# Nanobody mutations against a bacterial DUF3788 domain-containing protein

Target, a bacterial DUF3788 domain-containing protein or one domain of it: MAEIMALSYFDDEGKKPSDNDLAEALGKTKPFWDEIIKHIAGHNEPITEEWHFGGKNWGWTMRVVRKKRRILYLTPCDGCYTTGIILGGRAMEVVRQTDFPPEIVEIINSSKKYAEGTAIRLEIRTKENLEATKKLADIKIAN

Starting nanobody (VHH): DVQLVESGGGLVQPGGSLRLSCAASESKFSKRNMAWYRQGPGEQRELVAVITRSGITNYADSVKGRFTISRDNAKNMVYLLMSNLRPEDTAVYYCNRYPGIPWGQGTQVTVSS

Folding the sequences together gives this model.
């Protein structure tokens, strides 16, 4: 869990971030946050937003859950957010056969492997970052 | 418009101490999580220490117990007190927002006998 999360901007256990809090922190990247959630939700398969406080050193993070399966871990940051995803062996085989921008390939190749799967973490600052995240999420859902 | 200027680096003997300073020209400095990063010769830049806007600190394992990050919101300053320095601490040190993308010039720290 900790290996796929960044330090959250929201470190107060008593105050789960509101949508306005997210917009202020994420700035121009807030639409990308909204879009990845909408992407995973699909018309016929709603998602659950599970907020979790990981202690004072990690803060608030949000798990995007679909059909009881955790798809992404989102961490709000100052001017961006990060997304964490854990991919098993079948999913990683598909990833190896999928085109990604070179900097994303480097991140994937340097990601740590655990018993649960390969833990990939991306900072989302650009549309290109968001599109890579959509591909990874789709691969996880399908495998 | 936003500028971060690092200073305080230099040549120091193993076991010595230095205090790095970071001056920010930003009116919303108190709302920023701030960090020190470093980049050794031929290495990737790495996170050294973070101080959140609420004052919570985190350190890389390699510097725990030897380095202390602090901030002065009235002066828009971040500091890194480095004690018991080792040759492997030799690097250019950078101050930035956490997480940060634009980088300043940094300040060189060289630990050598």
């Amino acid at each position: 869990m900790a290996e796929i999360m960044a330090l959250s901007y929201f470190d107060d256990e008593g105050k789960k971030p509101s949508d306005n809090d997210l917009a202020e922190a994420l700035g121009k990247t807030k639409p990308f946050w909204d879009e990845i959630i909408k992407h995973i939700a699909g018309h016929n398969e709603p998602i659950t937003e599970e907020w979790h406080f990981g202690g004072k050193n990690w803060g608030w993070t949000m798990r995007v859950v679909r059909k009881k399966r955790r798809i992404l871990y989102l961490t709000p940051c100052d001017g961006c957010y990060t997304t964490g995803i854990i991919l098993g062996g079948r999913a990683m085989e598909v990833v190896r056969q999928t085109d990604f921008p070179p900097e994303i390939v480097e991140i994937i190749n340097s990601s740590k492997k655990y018993a649960e799967g390969t833990a990939i973490r991306l900072e989302i600052r650009t549309k290109e970052n968001l599109e890579a995240t959509k591909k990874l999420a789709d691969i996880k859902i399908a495998n | 418009d936003v500028q971060l200027v690092e200073s305080g680096g230099g040549l120091v003997q193993p076991g010595g101490s230095l205090r790095l300073s970071c001056a920010a020209s930003e009116s919303k400095f108190s709302k920023r999580n701030m960090a020190w990063y470093r980049q050794g010769p031929g290495e990737q830049r790495e996170l050294v220490a973070v101080i959140t806007r609420s004052g919570i600190t985190n350190y890389a394992d390699s510097v725990k117990g030897r380095f202390t990050i602090s901030r002065d919101n009235a002066k828009n300053m971040v500091y890194l007190l480095m004690s018991n320095l080792r040759p492997e601490d030799t690097a250019v040190y950078y101050c930035n927002r956490y997480p940060g993308i634009p980088w300043g010039q940094g300040t060189q720290v060289t630990v050598s006998s």

The site consisted mostly of target loops. The binder's CDR1 and CDR2 met the target's L7, Y9, D11, K56 and D78, while CDR3 lay against its L7, C77, C80 and R125. Residues are numbered sequentially along each chain, with no antibody numbering scheme, and all mutations are in the binder. None of these nanobodies was made or assayed, so every structure and binding effect is a prediction.

1. R32Q and S54D were made together in the starting design. Binder R32, in CDR1, had formed a salt bridge with target D78, and S54, in CDR2, had hydrogen-bonded to target D11. The variant ranked far lower and could not be placed reliably on the target. It removed a positive charge beside one aspartate and put a negative charge beside another, so either mutation could have been responsible.

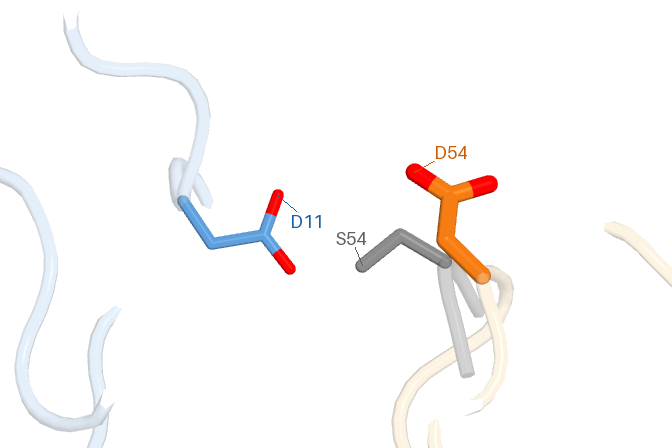
S54D beside target D11, with the variant laid onto the earlier design's pose; in the close-ups the old side chain is gray, the new one orange and the target's residues blue. Here and below, any dashes link polar atoms that lie close in one sampled model; some don't hold up in repeat predictions, and the text doesn't count them.

2. N58F replaced a CDR2 asparagine that had only grazed target N57. Predicted binding was worse, and the position of the nanobody became uncertain. So faint an original contact does little to explain the loss.

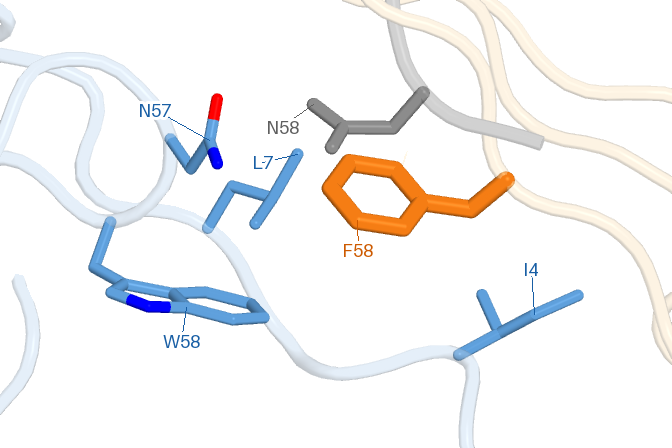
N58F with target I4, L7, N57 and W58.

3. S54N was paired with P99R. Binder S54 had hydrogen-bonded to target D11, while P99, in CDR3, had rested on target C77 and C80 and made a backbone hydrogen bond to target R125. This variant was predicted to bind much worse, with no dependable model of the complex. A long, charged arginine may have been a poor match for the fairly nonpolar cysteines, though the larger side chain at 54 could also have contributed.

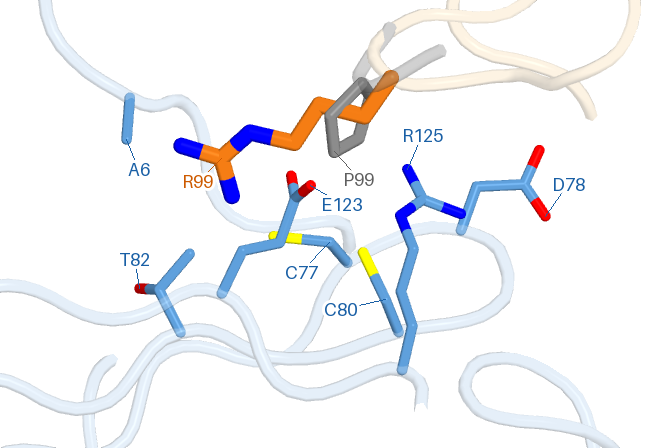
P99R among target A6, C77, D78, C80, T82, E123 and R125.

4. K31L changed a CDR1 residue whose backbone had hydrogen-bonded to target Y9. The ranking stayed about level, and the starting design remained the running best. L31 made the same bond, which probably explains the tolerance, since a main-chain contact does not require the lysine side chain.

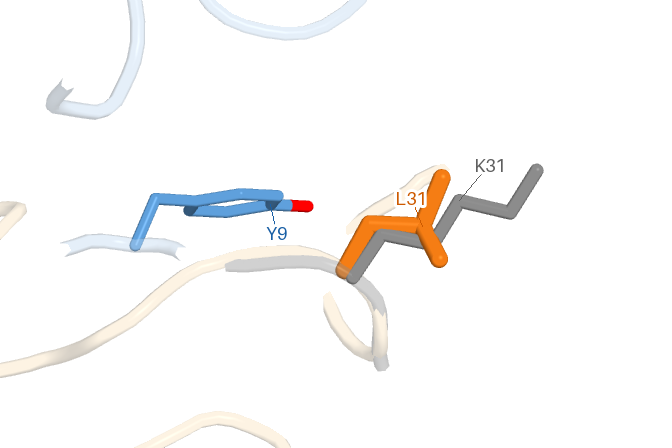
K31L next to target Y9.

5. R32I put a branched hydrocarbon in place of the arginine that had paired with target D78. The variant fell far below the running best, and no trustworthy binding arrangement emerged. Isoleucine cannot offer a carboxylate either charge or hydrogen bonds, so this single mutation suggested that the salt bridge was an important anchor.

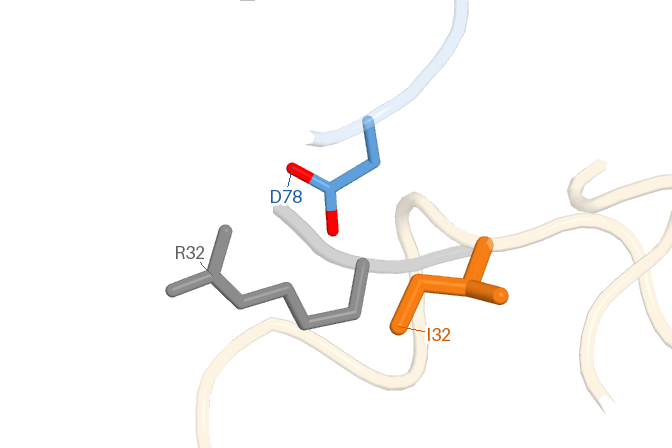
R32I next to target D78.

6. N58T substituted a small polar residue for the binder asparagine that had brushed target N57. It ranked lower, and its placement on the target was unresolved. With both phenylalanine and threonine faring worse, bulk alone seemed an unlikely cause. The asparagine may have supported the shape of CDR2, but its contacts gave no answer.

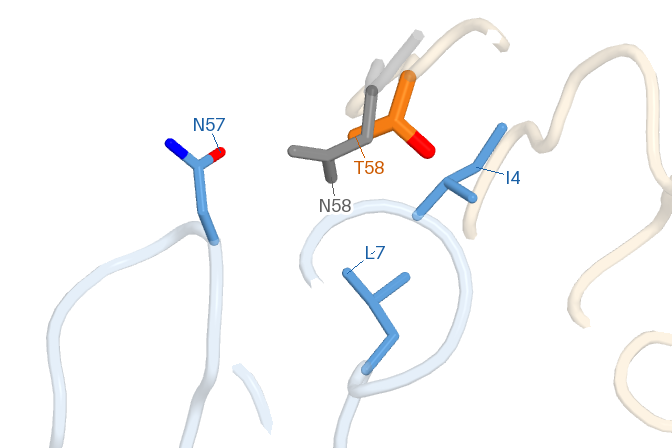
N58T with target I4, L7 and N57.

7. N33R and I101P altered CDR1 and CDR3 at once. Binder N33 had sat at the edge of contact with target S8, Y9 and D78, and I101 had leaned on target R125. The pair was predicted to bind far worse and yielded no reliable pose. Arginine might have crowded the space at 33, or proline might have bent CDR3 unfavorably; the two effects could not be separated.

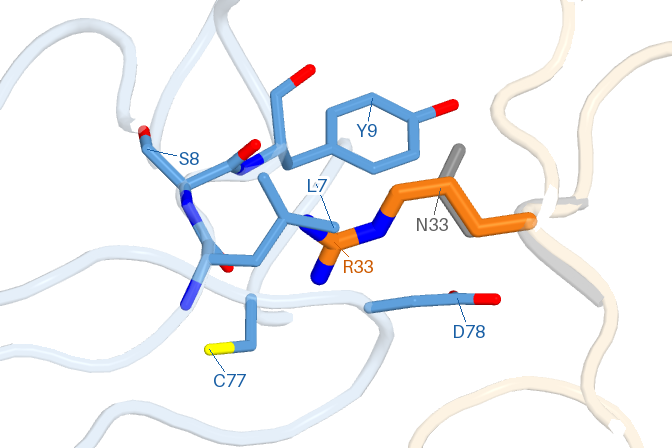
N33R near target L7, S8, Y9, C77 and D78, with the variant laid onto the earlier design's pose.

8. R53K was combined with I101R. In CDR2, binder R53 had packed against target Y9 and hydrogen-bonded to its backbone, while I101 had lain against target R125. The variant ranked higher and became the running best, carrying both mutations forward. K53 preserved the Y9 contacts and added a salt bridge to target D11. R101 still packed against R125, despite bringing like charges close, and binder Y98 gained a hydrogen bond to the backbone of target L7. The added polar contacts plausibly outweighed any repulsion, but neither mutation was tried alone.

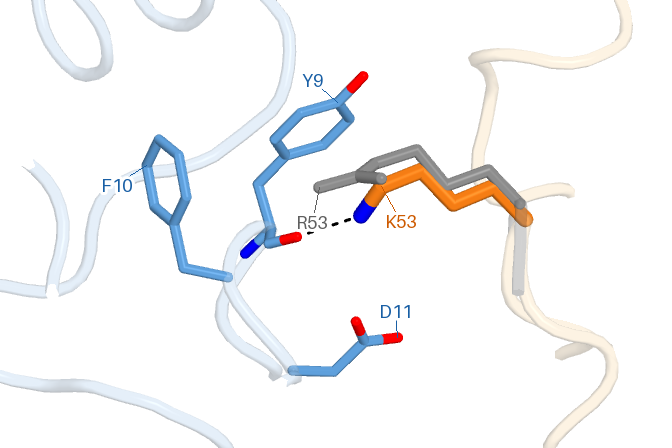
R53K with target Y9, F10 and D11.

9. Y98V and G100S both fell in CDR3. Binder Y98 had packed against target L7 and hydrogen-bonded to its backbone, and G100 had just reached target R125. Predicted binding dropped sharply, and the complex could not be modelled with confidence. Valine has neither the reach nor the hydroxyl of tyrosine, and replacing glycine may have restricted the loop's backbone. Either could account for the result.

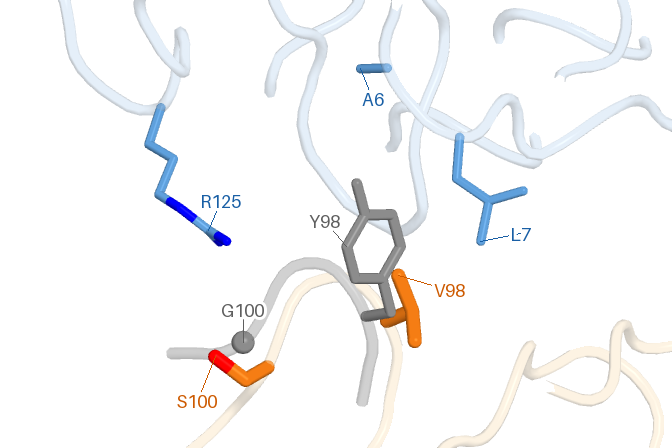
Y98V and G100S with target A6, L7 and R125.

10. R32I returned, this time with N33L. Binder R32 had packed against target D78 and formed a salt bridge with it, while N33 had lightly touched target L7, S8 and Y9. The variant ranked lower than the running best. I32 scarcely reached D78, L33 settled against Y9, and binder Q44 gained a hydrogen bond to target E106. These additions apparently did not make up for the missing ion pair. The drop was milder than in variant 5, but the parent design also differed, so N33L could not be credited.

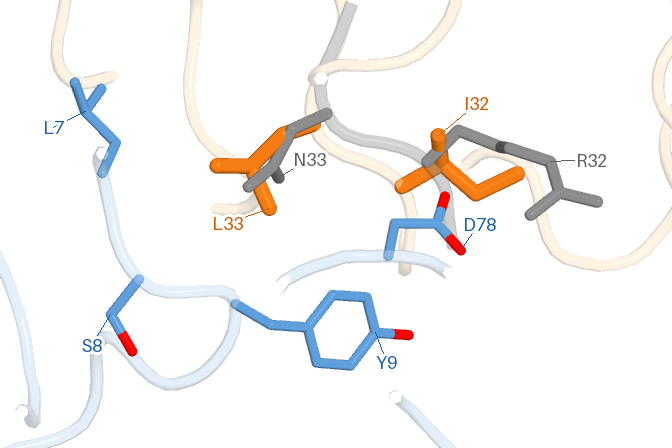
N33L and R32I with target L7, S8, Y9 and D78.

11. K31V was made with N58T. Binder K31 had bonded to target Y9 through its backbone, and N58 had been marginally in contact with target N57. The combination was predicted to bind worse. V31 retained the backbone bond, and T58 packed against target I4, so the contacts showed no clear defect. N58T had already lowered the ranking by itself, making it the likelier cause, although valine at 31 was never isolated.

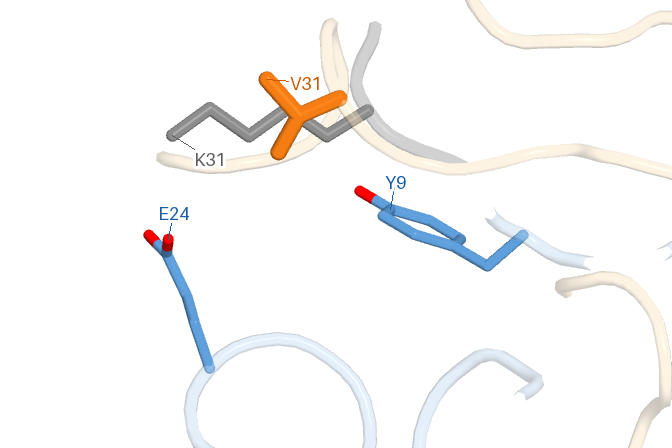
K31V with target Y9 and E24.

12. K31L and K53T replaced two binder lysines. K31 had made its backbone bond to target Y9, while K53 had packed against Y9, hydrogen-bonded to its backbone and formed a salt bridge with target D11. The result ranked far lower, with no convincing placement on the target. Because K31L had been neutral in the starting design, suspicion fell mainly on K53T. Threonine is uncharged and probably too short to reproduce the contacts of lysine or arginine there.

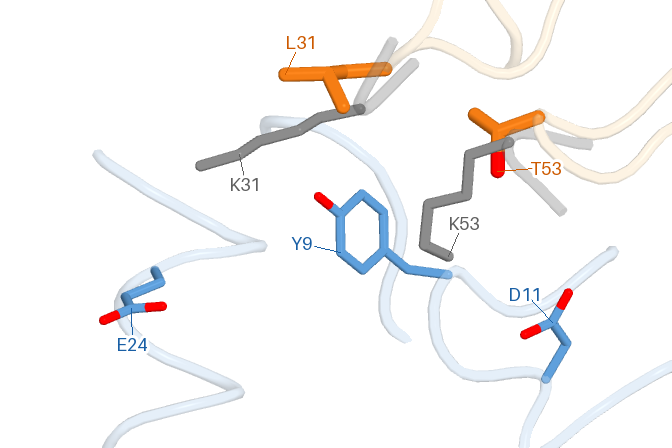
K53T and K31L with target Y9, D11 and E24.

13. P99L exchanged the CDR3 proline that had rested on target C77 and C80 and bonded through its backbone to target R125. This variant was predicted to bind better, and P99L joined R53K and I101R in the running best. L99 kept all of those contacts. Elsewhere, binder R97 gained a hydrogen bond to the backbone of target D78, Y98 packed against target A6, and N33 packed against target L7. Binder K53 lost its packing on target Y9 and its salt bridge to target D11, so that bridge was apparently dispensable. Leucine probably suited the nonpolar cysteine patch while giving the loop more freedom to settle.

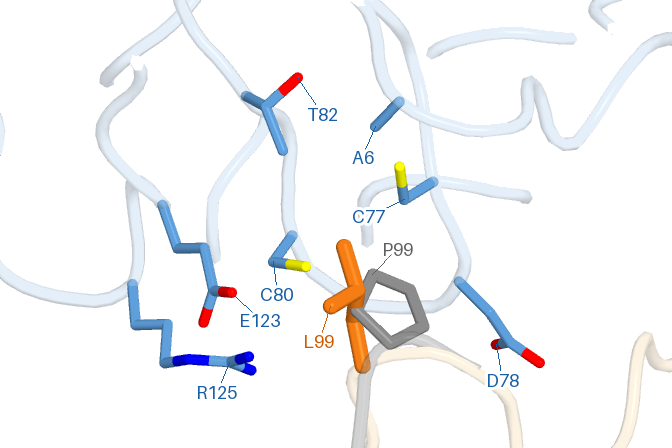
P99L among target A6, C77, D78, C80, T82, E123 and R125.

14. N33Y and G100Y introduced two aromatic rings. Binder N33 had packed against target L7, and G100 had only skimmed target R125. The ranking fell steeply. Y33 packed against target S8 and Y9 and hydrogen-bonded to their backbones, whereas Y100 still hardly touched R125. Binder V50 gained packing on L7, and K53 recovered its Y9 packing and its salt bridge to target D11. However, binder T52 lost its packing on L7, and R97 lost both its packing on target D78 and its bond to that residue's backbone. One or both rings may have shifted the nanobody toward Y9 at the expense of D78.

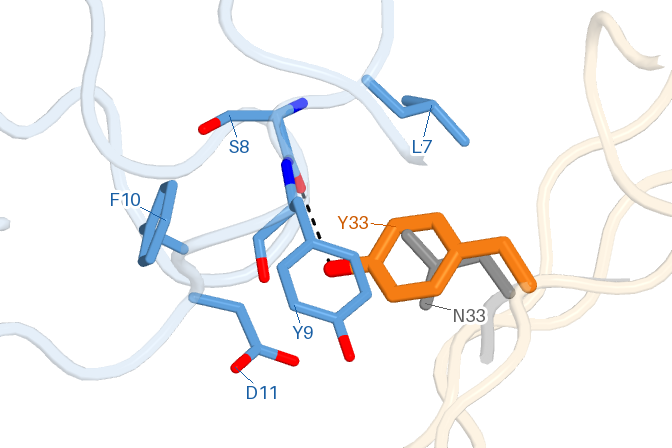
N33Y with target L7, S8, Y9, F10 and D11.

15. R32Y replaced the binder arginine that had both packed against target D78 and paired with its charge. The variant was predicted to bind much worse. Y32 maintained the packing without the salt bridge, and binder R97 lost its hydrogen bond to the D78 backbone. Together with the glutamine and isoleucine variants, this suggested that the position needed positive charge and that size was no substitute.

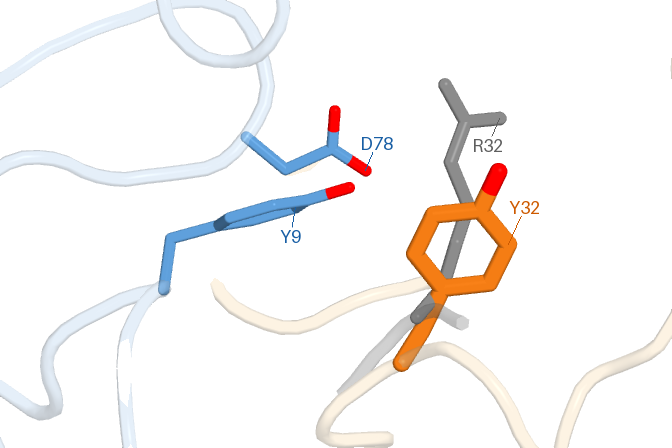
R32Y with target Y9 and D78.

16. L99R changed the binder leucine that had lain on target C77 and C80, with a backbone bond to target R125. It ranked far below the running best. R99 kept that bond and the C77 contact but left C80, reaching target T82 and forming a salt bridge with target E123. This brought it close to the like charge of target R121, and binder R97 again lost its bond to the backbone of target D78. Repulsion and poorer coverage of the cysteines likely outweighed the new ion pair, in keeping with the low ranking of variant 3.

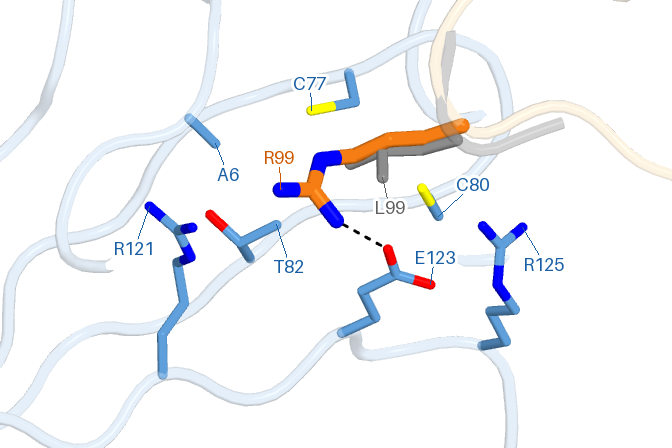
L99R among target A6, C77, C80, T82, R121, E123 and R125.

The best design overall was variant 13, with R53K, P99L and I101R: DVQLVESGGGLVQPGGSLRLSCAASESKFSKRNMAWYRQGPGEQRELVAVITKSGITNYADSVKGRFTISRDNAKNMVYLLMSNLRPEDTAVYYCNRYLGRPWGQGTQVTVSS

It ranked far higher than the starting design, and its modelled interface was moderately confident. That model also showed salt bridges from binder K28 to target E24, R97 to target D78, and R101 to target E123.

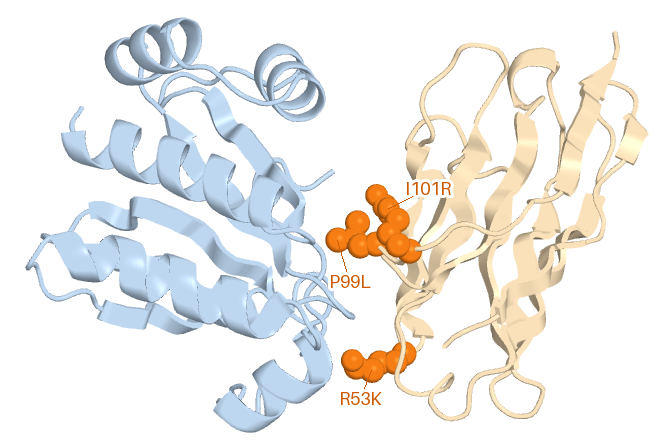
The whole final complex, with the target in pale blue, the binder in pale orange and the side chains that differ from the start as orange spheres.

Against this target, the predictions favor positive charge around its D78, supplied by binder R32 and supported by R97. They favor a nonpolar side chain at binder 99 over the target's C77 and C80, with leucine ahead of proline. Along the target's A6 to D11 loop, they favor tyrosine at binder 98, a long basic residue at 53 and serine at 54, while binder I56 packs against target K56. Arginine at 101 suited the final model despite neighboring target R125. The preferences at 53, 54, 98 and 101 are less certain, because those positions were only mutated in pairs.

The predictions argue against a neutral residue at binder 32, arginine at 99 and replacing N58 with phenylalanine or threonine. Larger residues at 33 and 100 also appeared only in lower-ranked variants, though never alone, whereas position 31 tolerated leucine. New contacts elsewhere did not improve predicted binding when they came with a loss of contacts at target D78.